# A nanobody against an Enterobacter acyltransferase

The target was an acyltransferase from the Enterobacter cloacae complex.

Target sequence: MLIKAFHKFGQILNTTIYKVLFKRLYVNPIKSHFFGVLTIEKEGEVVIEDLFRARRGMCINCKGGKIKIGKSVFFNNNVSINCQQSVSIGDNVLIGESVKIYDHDHDYRKGNIEKRDSFICSPVNIGHNVWIGSNVLILRGVTIGDNCIISAGSIVTKSIPSNNILIQKHISEYKEIKIL

Starting nanobody: DVQLVESGGGSVQAGGSLRLSCAASGKTSDIFLVGWFRQAPGKEREGVAAGYVGFGNTYYADSVKGRFTVSLDNAENTVYLQMNSLKPEDTALYYCAATADEDALPFFAEEYDYWGQGTQVTVSS

Computed backbone of the complex, before any changes:
Amino acid sequence: MLIKAFHKFGQILNTTIYKVLFKRLYVNPIKSHFFGVLTIEKEGEVVIEDLFRARRGMCINCKGGKIKIGKSVFFNNNVSINCQQSVSIGDNVLIGESVKIYDHDHDYRKGNIEKRDSFICSPVNIGHNVWIGSNVLILRGVTIGDNCIISAGSIVTKSIPSNNILIQKHISEYKEIKIL
Amino acid sequence: DVQLVESGGGSVQAGGSLRLSCAASGKTSDIFLVGWFRQAPGKEREGVAAGYVGFGNTYYADSVKGRFTVSLDNAENTVYLQMNSLKPEDTALYYCAATADEDALPFFAEEYDYWGQGTQVTVSS
């Protein structure tokens, strides 16, 4: 389709522009291309292997540390990676719409909420052949093993061993509002 | 609307191989997840294998891992299940299933919207 060819060319051009702007972005724009926003600050590094594709709204923020994305990875709409130390994603990974990945948290113990310098970091590692459902939040220090399936809407705070399906069931509690 | 038709079932001796086919027709462009389920007599239907259309991700139940392989031919709108090293406990009615739900879980039958009528596989000792 002619419209699809224009979108592919635009993605290749956009990816090539980022590769020129950021010397520590390692990607082959012919084989892996995207629209969206990518930022590399400090001594950050981003490596994207072949056959990477992303839908709309991708946001990759590498504010130090290293992001590695393996072969044949797909980001659905509005996926973001927020890295200050390390985020790695293996091969054959499908990431659902509106997934957010953080390898850090604000370090409130310093008594100062400085946005740039008060963070606790722990690496995030996602294995091979992983499928992550929509609206999943992956928090610092999590390792997701190979062949895992993460159900939509999960908040992943603990590592998941290989060959597992994470299904989080939510329990609601209702309390009447008392006005006085 | 999507129609699924399975074929390739039959009888085979233990240790043998069979290849099941699932031909899809109708409005197939939105199908995201396809899977194979089976039901032995007197047992619950169980998920066997699954694949995401247009992606290389495949998943298998522990009982068939290493012996069964799911593959997709998008040009032919066909899903295959290659079954090797067959055992008598693999005897079941095998179903192909599909859904357009991008959040569907592969081994849960309730996640799938479209089903075939099934093809019988019988493995004798």

All structures and binding changes described here were computed predictions, not laboratory observations.

## The surface around target L94 and W131

The first mutant, Y52->R + P106->Q, replaced a CDR2 tyrosine lying against target L94 and W131 and a CDR3 proline resting on target I149. The modelled interface deteriorated sharply from the start. No reliable pose emerged, perhaps because polar side chains suited these hydrophobic partners poorly.

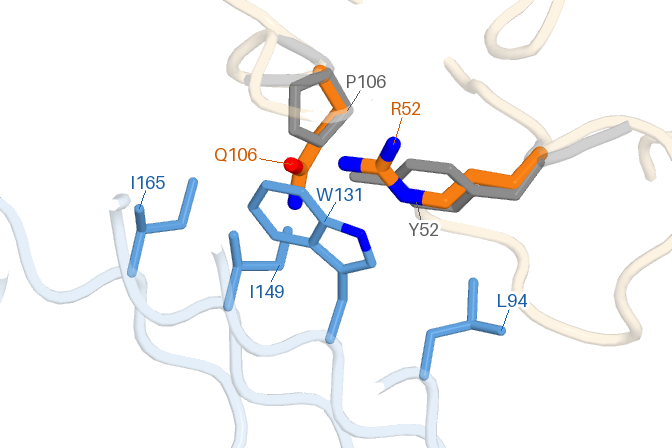
Y52->R + P106->Q overlaid on the earlier pose near target L94, W131 and I149, with old side chains gray, new ones orange and target residues blue. Only one of the repeated predictions is pictured each time, with dashes for its possible hydrogen bonds; the description keeps to bonds found in a majority of the models.

Y52->V + N57->L changed the same tyrosine and a CDR2 asparagine that touched target L94 and hydrogen-bonded to N129 and the N92 backbone. The modelled interface improved, making this the current lead. V52 kept the W131 contact, and L57 lay across target N92, L94, N129 and W131. Binder F32 and L33 reached W131 and G56 gained a backbone bond to N92, although binder T58 lost its bond to N129. A smaller residue 52 may have let CDR1 approach, but neither mutation was tested alone.

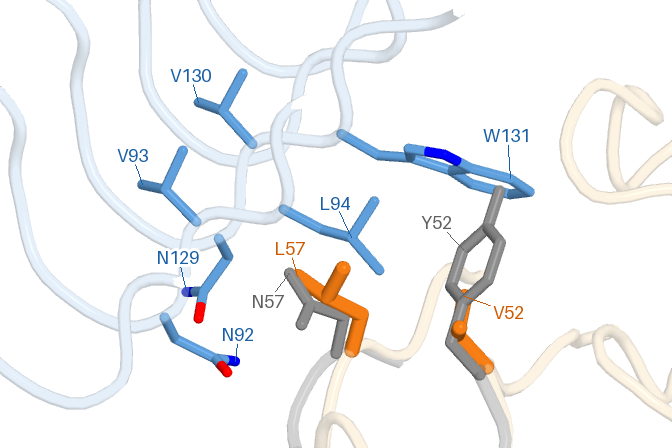
Y52->V + N57->L beside target N92, L94, N129 and W131.

V52->M + F108->V altered the valine on target W131 and a CDR3 ring on target I167. A large deterioration of the modelled interface followed, leaving no dependable pose. Methionine may have been too long and flexible for the space beside W131.

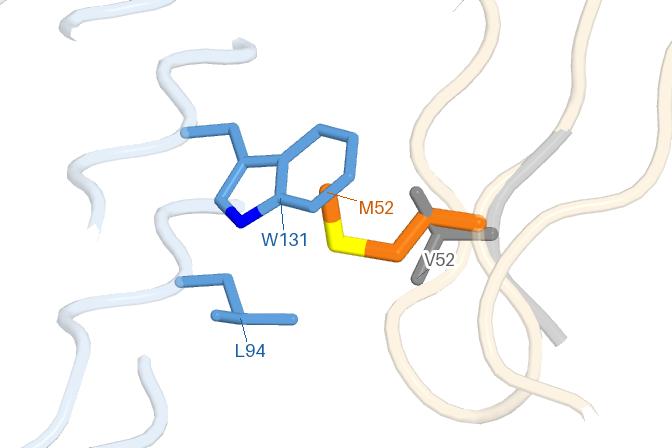
V52->M superimposed on the earlier pose, with target L94 and W131.

L33->W + L57->H replaced two leucines touching target W131, the second also spanning N92, L94 and N129. The modelled interface deteriorated greatly. W33 still met W131, and H57 hydrogen-bonded along the target backbone from N92 to L94. However, binder V52 shifted from W131 to L94, and Y59 lost its bond to the target N129 backbone. The new hydrogen bonds apparently did not offset the disturbance nearby.

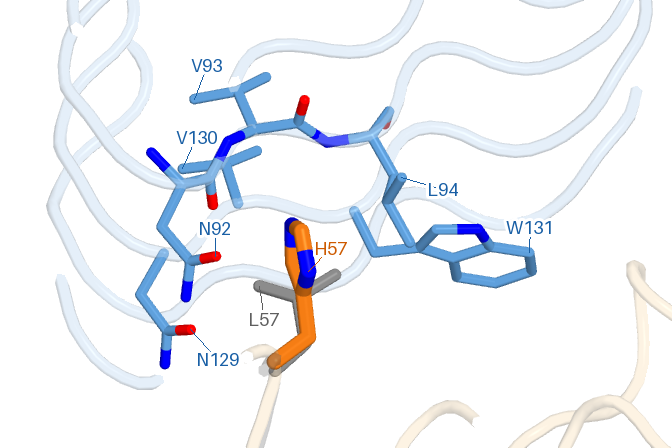
L57->H with target N92, V93, L94 and W131.

L33->Y + L57->W + E102->Y put rings at those same leucines and at a CDR3 glutamate that formed a salt bridge with target R55 and a hydrogen bond with N76. The modelled interface deteriorated severely. The binder could not be placed reliably, possibly because of the combined bulk.

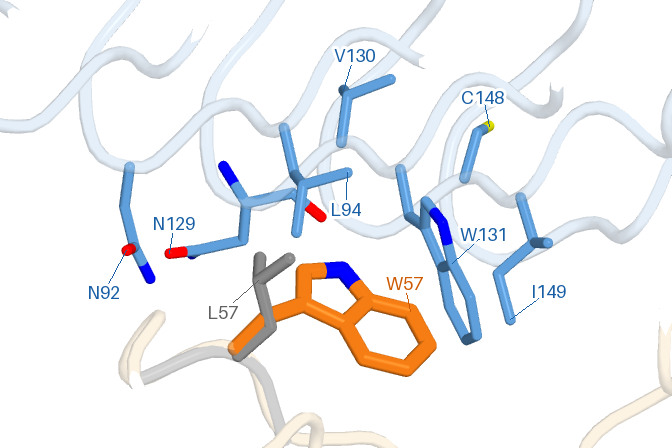
L57->W overlaid on the earlier pose near target L94, N129 and W131.

L33->V + E102->M + E110->G shortened the leucine on target W131, removed the glutamate paired with R55, and changed a CDR3 residue with no lasting target contact. This mutant improved the modelled interface and became the current lead. V33 stayed on W131, M102 only grazed R55, N76 and W131, and G110 made no stable contact. Binder D103 gained packing against target S134. The salt bridge thus seemed dispensable, as exposed ones often are when water competes for the charges.

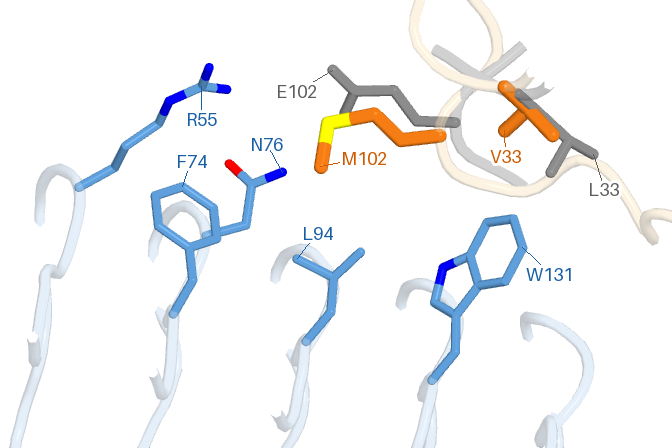
L33->V + E102->M beside target R55, N76 and W131.

L57->F + A104->S changed the leucine then contacting target N92, L94 and N129, and an alanine brushing W131. The modelled interface deteriorated markedly. S104 remained peripheral, while F57 additionally reached target V93, V130 and W131. Yet binder Y59 lost its N129 backbone bond and N147 contact, and binder L105 left S151. The ring may have gained its contacts by displacing other parts of the binder.

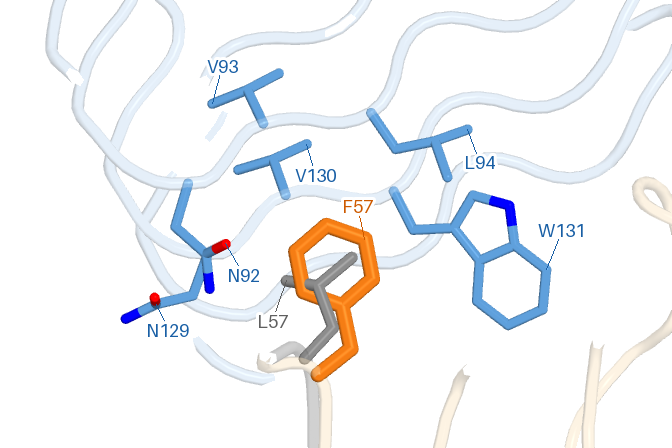
L57->F among target N92, V93, L94, N129, V130 and W131.

## CDR3 and the loops at target S134 and R55

V33->T + D103->Y + F108->T changed contacts with target W131 and I167, plus an aspartate that touched target A152 and hydrogen-bonded to the backbone and side chain of S134. The modelled interface deteriorated steeply, with no trustworthy pose. Losing the aspartate's compact hydrogen bonding was one plausible cause, and adding polarity against hydrophobic partners was another.

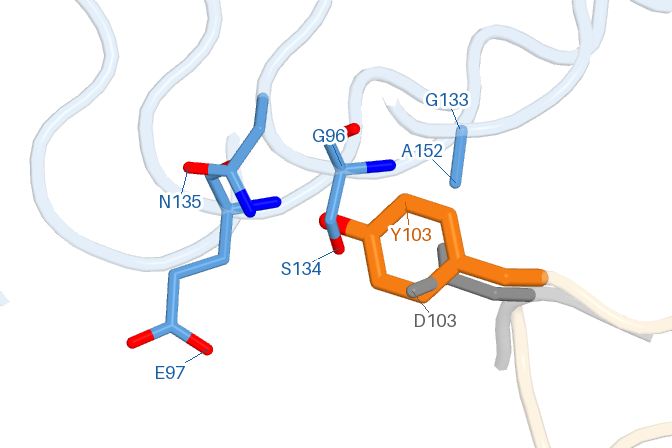
D103->Y laid onto the earlier pose near target G133, S134 and A152.

G56->S + D103->Y + P106->F combined that aspartate mutation with changes to a glycine then lacking stable contacts and the proline on target W131 and I149. Again the modelled interface deteriorated greatly, and the pose was uncertain. The shared D103->Y suggested that tyrosine fitted poorly at S134, though it was never isolated.

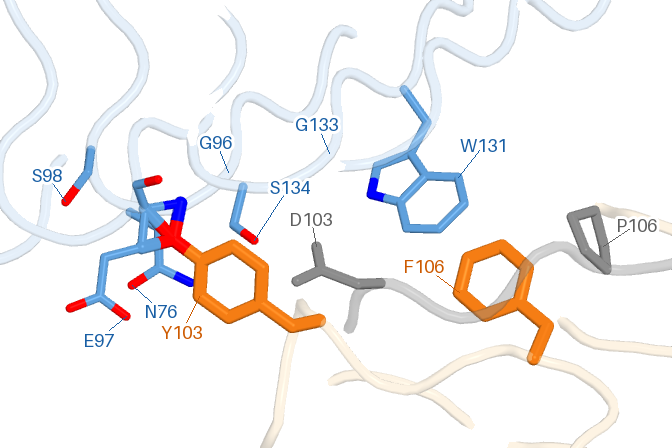
D103->Y + P106->F with target E97, W131, G133 and S134.

M102->W + F107->K replaced residues that only skimmed the target, the former at R55, N76 and W131 and the latter at I165. The result was a severe deterioration of the modelled interface, without a credible pose. Those light contacts alone did not explain it.

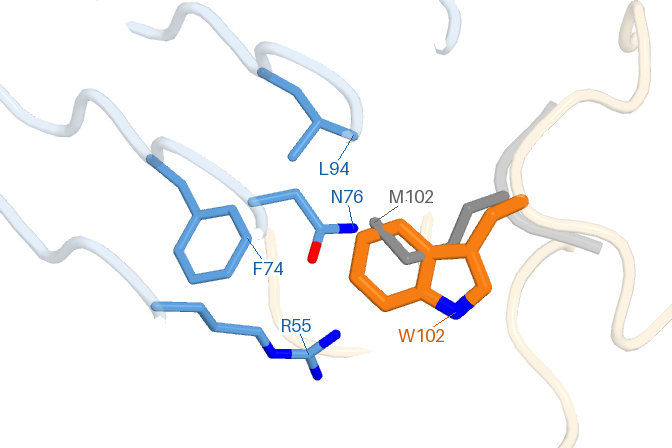
M102->W near target R55, F74, N76 and L94.

## The contacts at target N129 and I167

L57->N + F108->V restored asparagine in place of the leucine on target N92, L94 and N129, and removed the ring on I167. The modelled interface improved, and this mutant became the current lead. N57 recovered its bonds to N129 and the N92 backbone, while V108 had no persistent contact. Binder T58 regained its backbone bond to N129, Y59 packed against N129, and V52 reached target L94. The polar network probably helped, which hinted that the earlier gain with N57->L had owed more to Y52->V.

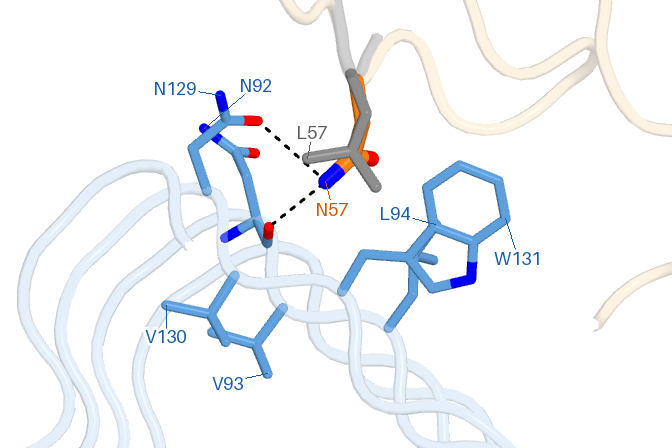
L57->N beside target N92, L94 and N129.

V52->T + L105->H changed the valine on target L94 and W131 and the leucine on target S151 and I167. The modelled interface deteriorated sharply. No clear pose remained, perhaps because both mutations brought polar atoms into sites suited to hydrocarbon.

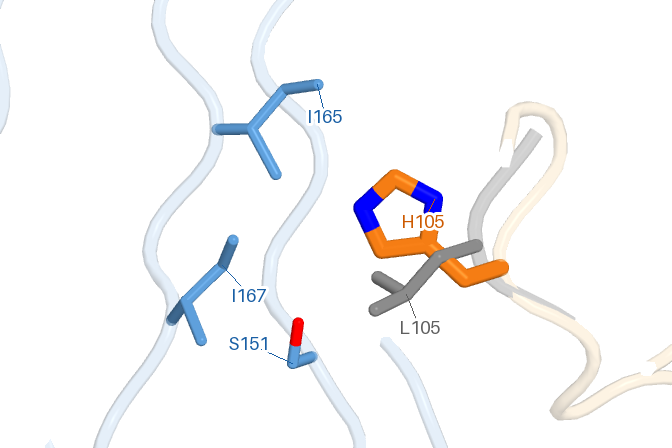
L105->H with target S151, I165 and I167.

F55->W + Y59->L altered two CDR2 rings. F55 had rested on target F74 and L94, while Y59 had packed against target N129, W131 and I149 and bonded to the N129 backbone. The modelled interface deteriorated heavily, leaving the placement unresolved. Leucine could not supply tyrosine's hydroxyl, and tryptophan may have crowded F74.

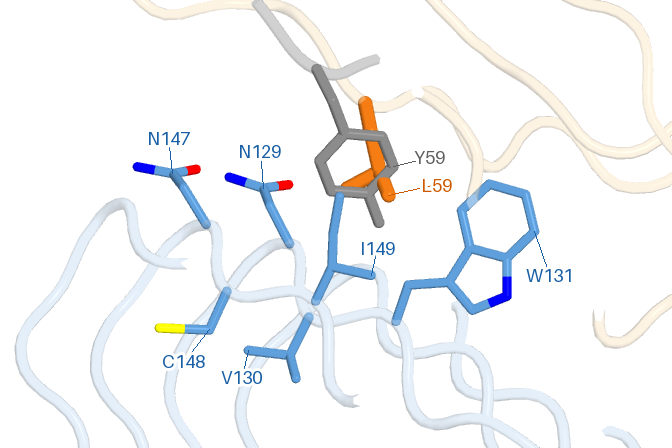
Y59->L near target N129, W131 and I149.

## CDR1 and its neighbours around target W131

V33->Y + L105->Y enlarged the valine on target W131 and the leucine on target S151 and I167. A large deterioration of the modelled interface resulted. Without a reliable pose, crowding was only an inference, though it fitted the other mutants with a ring at position 33.

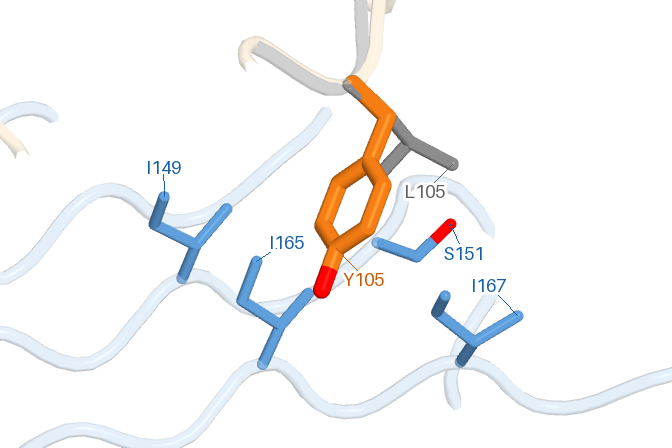
L105->Y overlaid on the earlier pose near target S151, I165 and I167.

F32->W + F55->Y exchanged the ring on target W131 and the ring on target F74 and L94. The modelled interface held roughly steady, and the current lead was kept. W32 touched L94 as well as W131, and Y55 retained both partners, suggesting that these sites tolerated modest aromatic swaps.

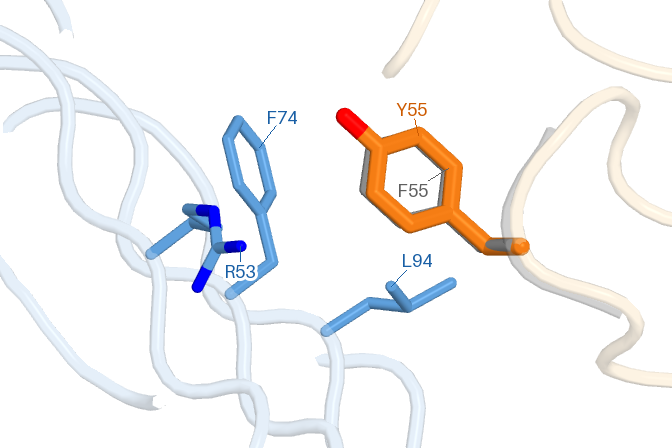
F55->Y beside target R53, F74 and L94.

N57->R + P106->M replaced the asparagine bonded to target N92 and N129 and the proline on target W131 and I149. The modelled interface deteriorated drastically, with no dependable pose. Arginine may have been too long for the local hydrogen bonds, and losing proline may have loosened CDR3.

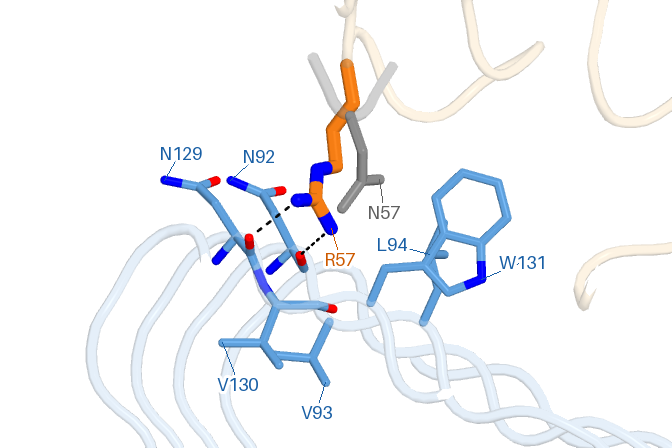
N57->R with target N92, L94 and N129.

F32->L + V33->G + Y59->D shrank three residues touching target W131, with Y59 also engaging N129 and I149. Here the modelled interface deteriorated greatly, and no pose was convincing. Stripping packing from W131 while placing a charge beside it was a likely cause.

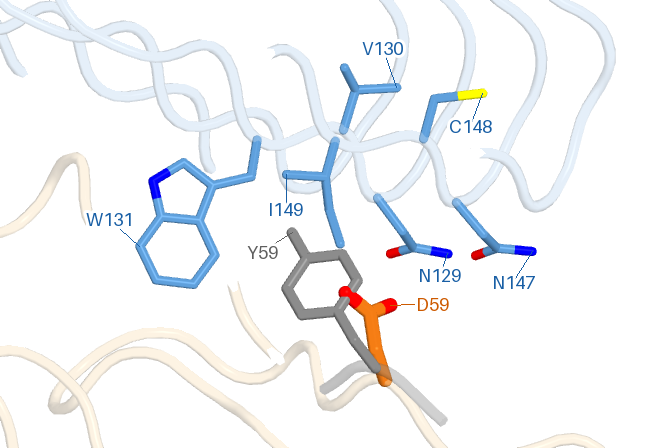
Y59->D near target N129, W131 and I149.

## The whole interface

The best design was the lead established by L57->N + F108->V, which differed from the start by L33->V + Y52->V + E102->M + F108->V + E110->G. Its modelled interface had improved greatly overall and was predicted with confidence.

Final nanobody: DVQLVESGGGSVQAGGSLRLSCAASGKTSDIFVVGWFRQAPGKEREGVAAGVVGFGNTYYADSVKGRFTVSLDNAENTVYLQMNSLKPEDTALYYCAATADMDALPFVAGEYDYWGQGTQVTVSS

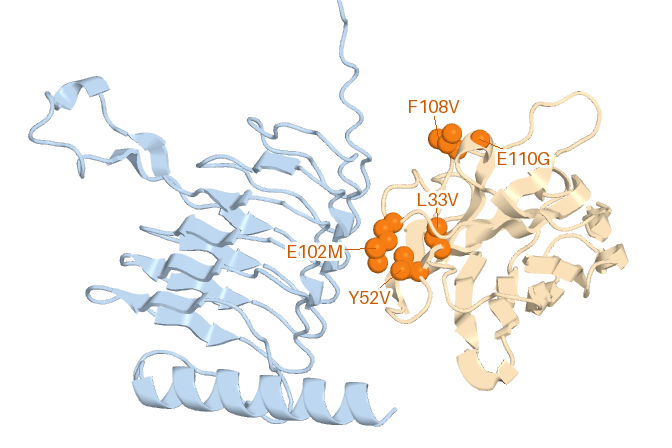
The final complex, with the target pale blue, the binder pale orange and side chains differing from the start as orange spheres.

The predictions favored a close hydrophobic fit around target L94 and W131, using small valines at binder positions 33 and 52 and aromatic rings at 32 and 55. Binder Y59 and P106 covered target W131 and I149, L105 met S151 and I167, and F107 rested on I165. The preferred polar contacts came from binder N57, T58 and Y59 at target N92 and N129, and from binder D103 at S134. Neither a ring at 108 nor a salt bridge from 102 was required, and binder M102 ultimately bonded to W131 through its backbone.

The predictions disfavored mutants with rings at 33, 57, 102, 103 or 105, polar side chains at 52, or replacements for Y59 or P106. Because the mutations always came in groups, these were patterns across mutants rather than isolated effects.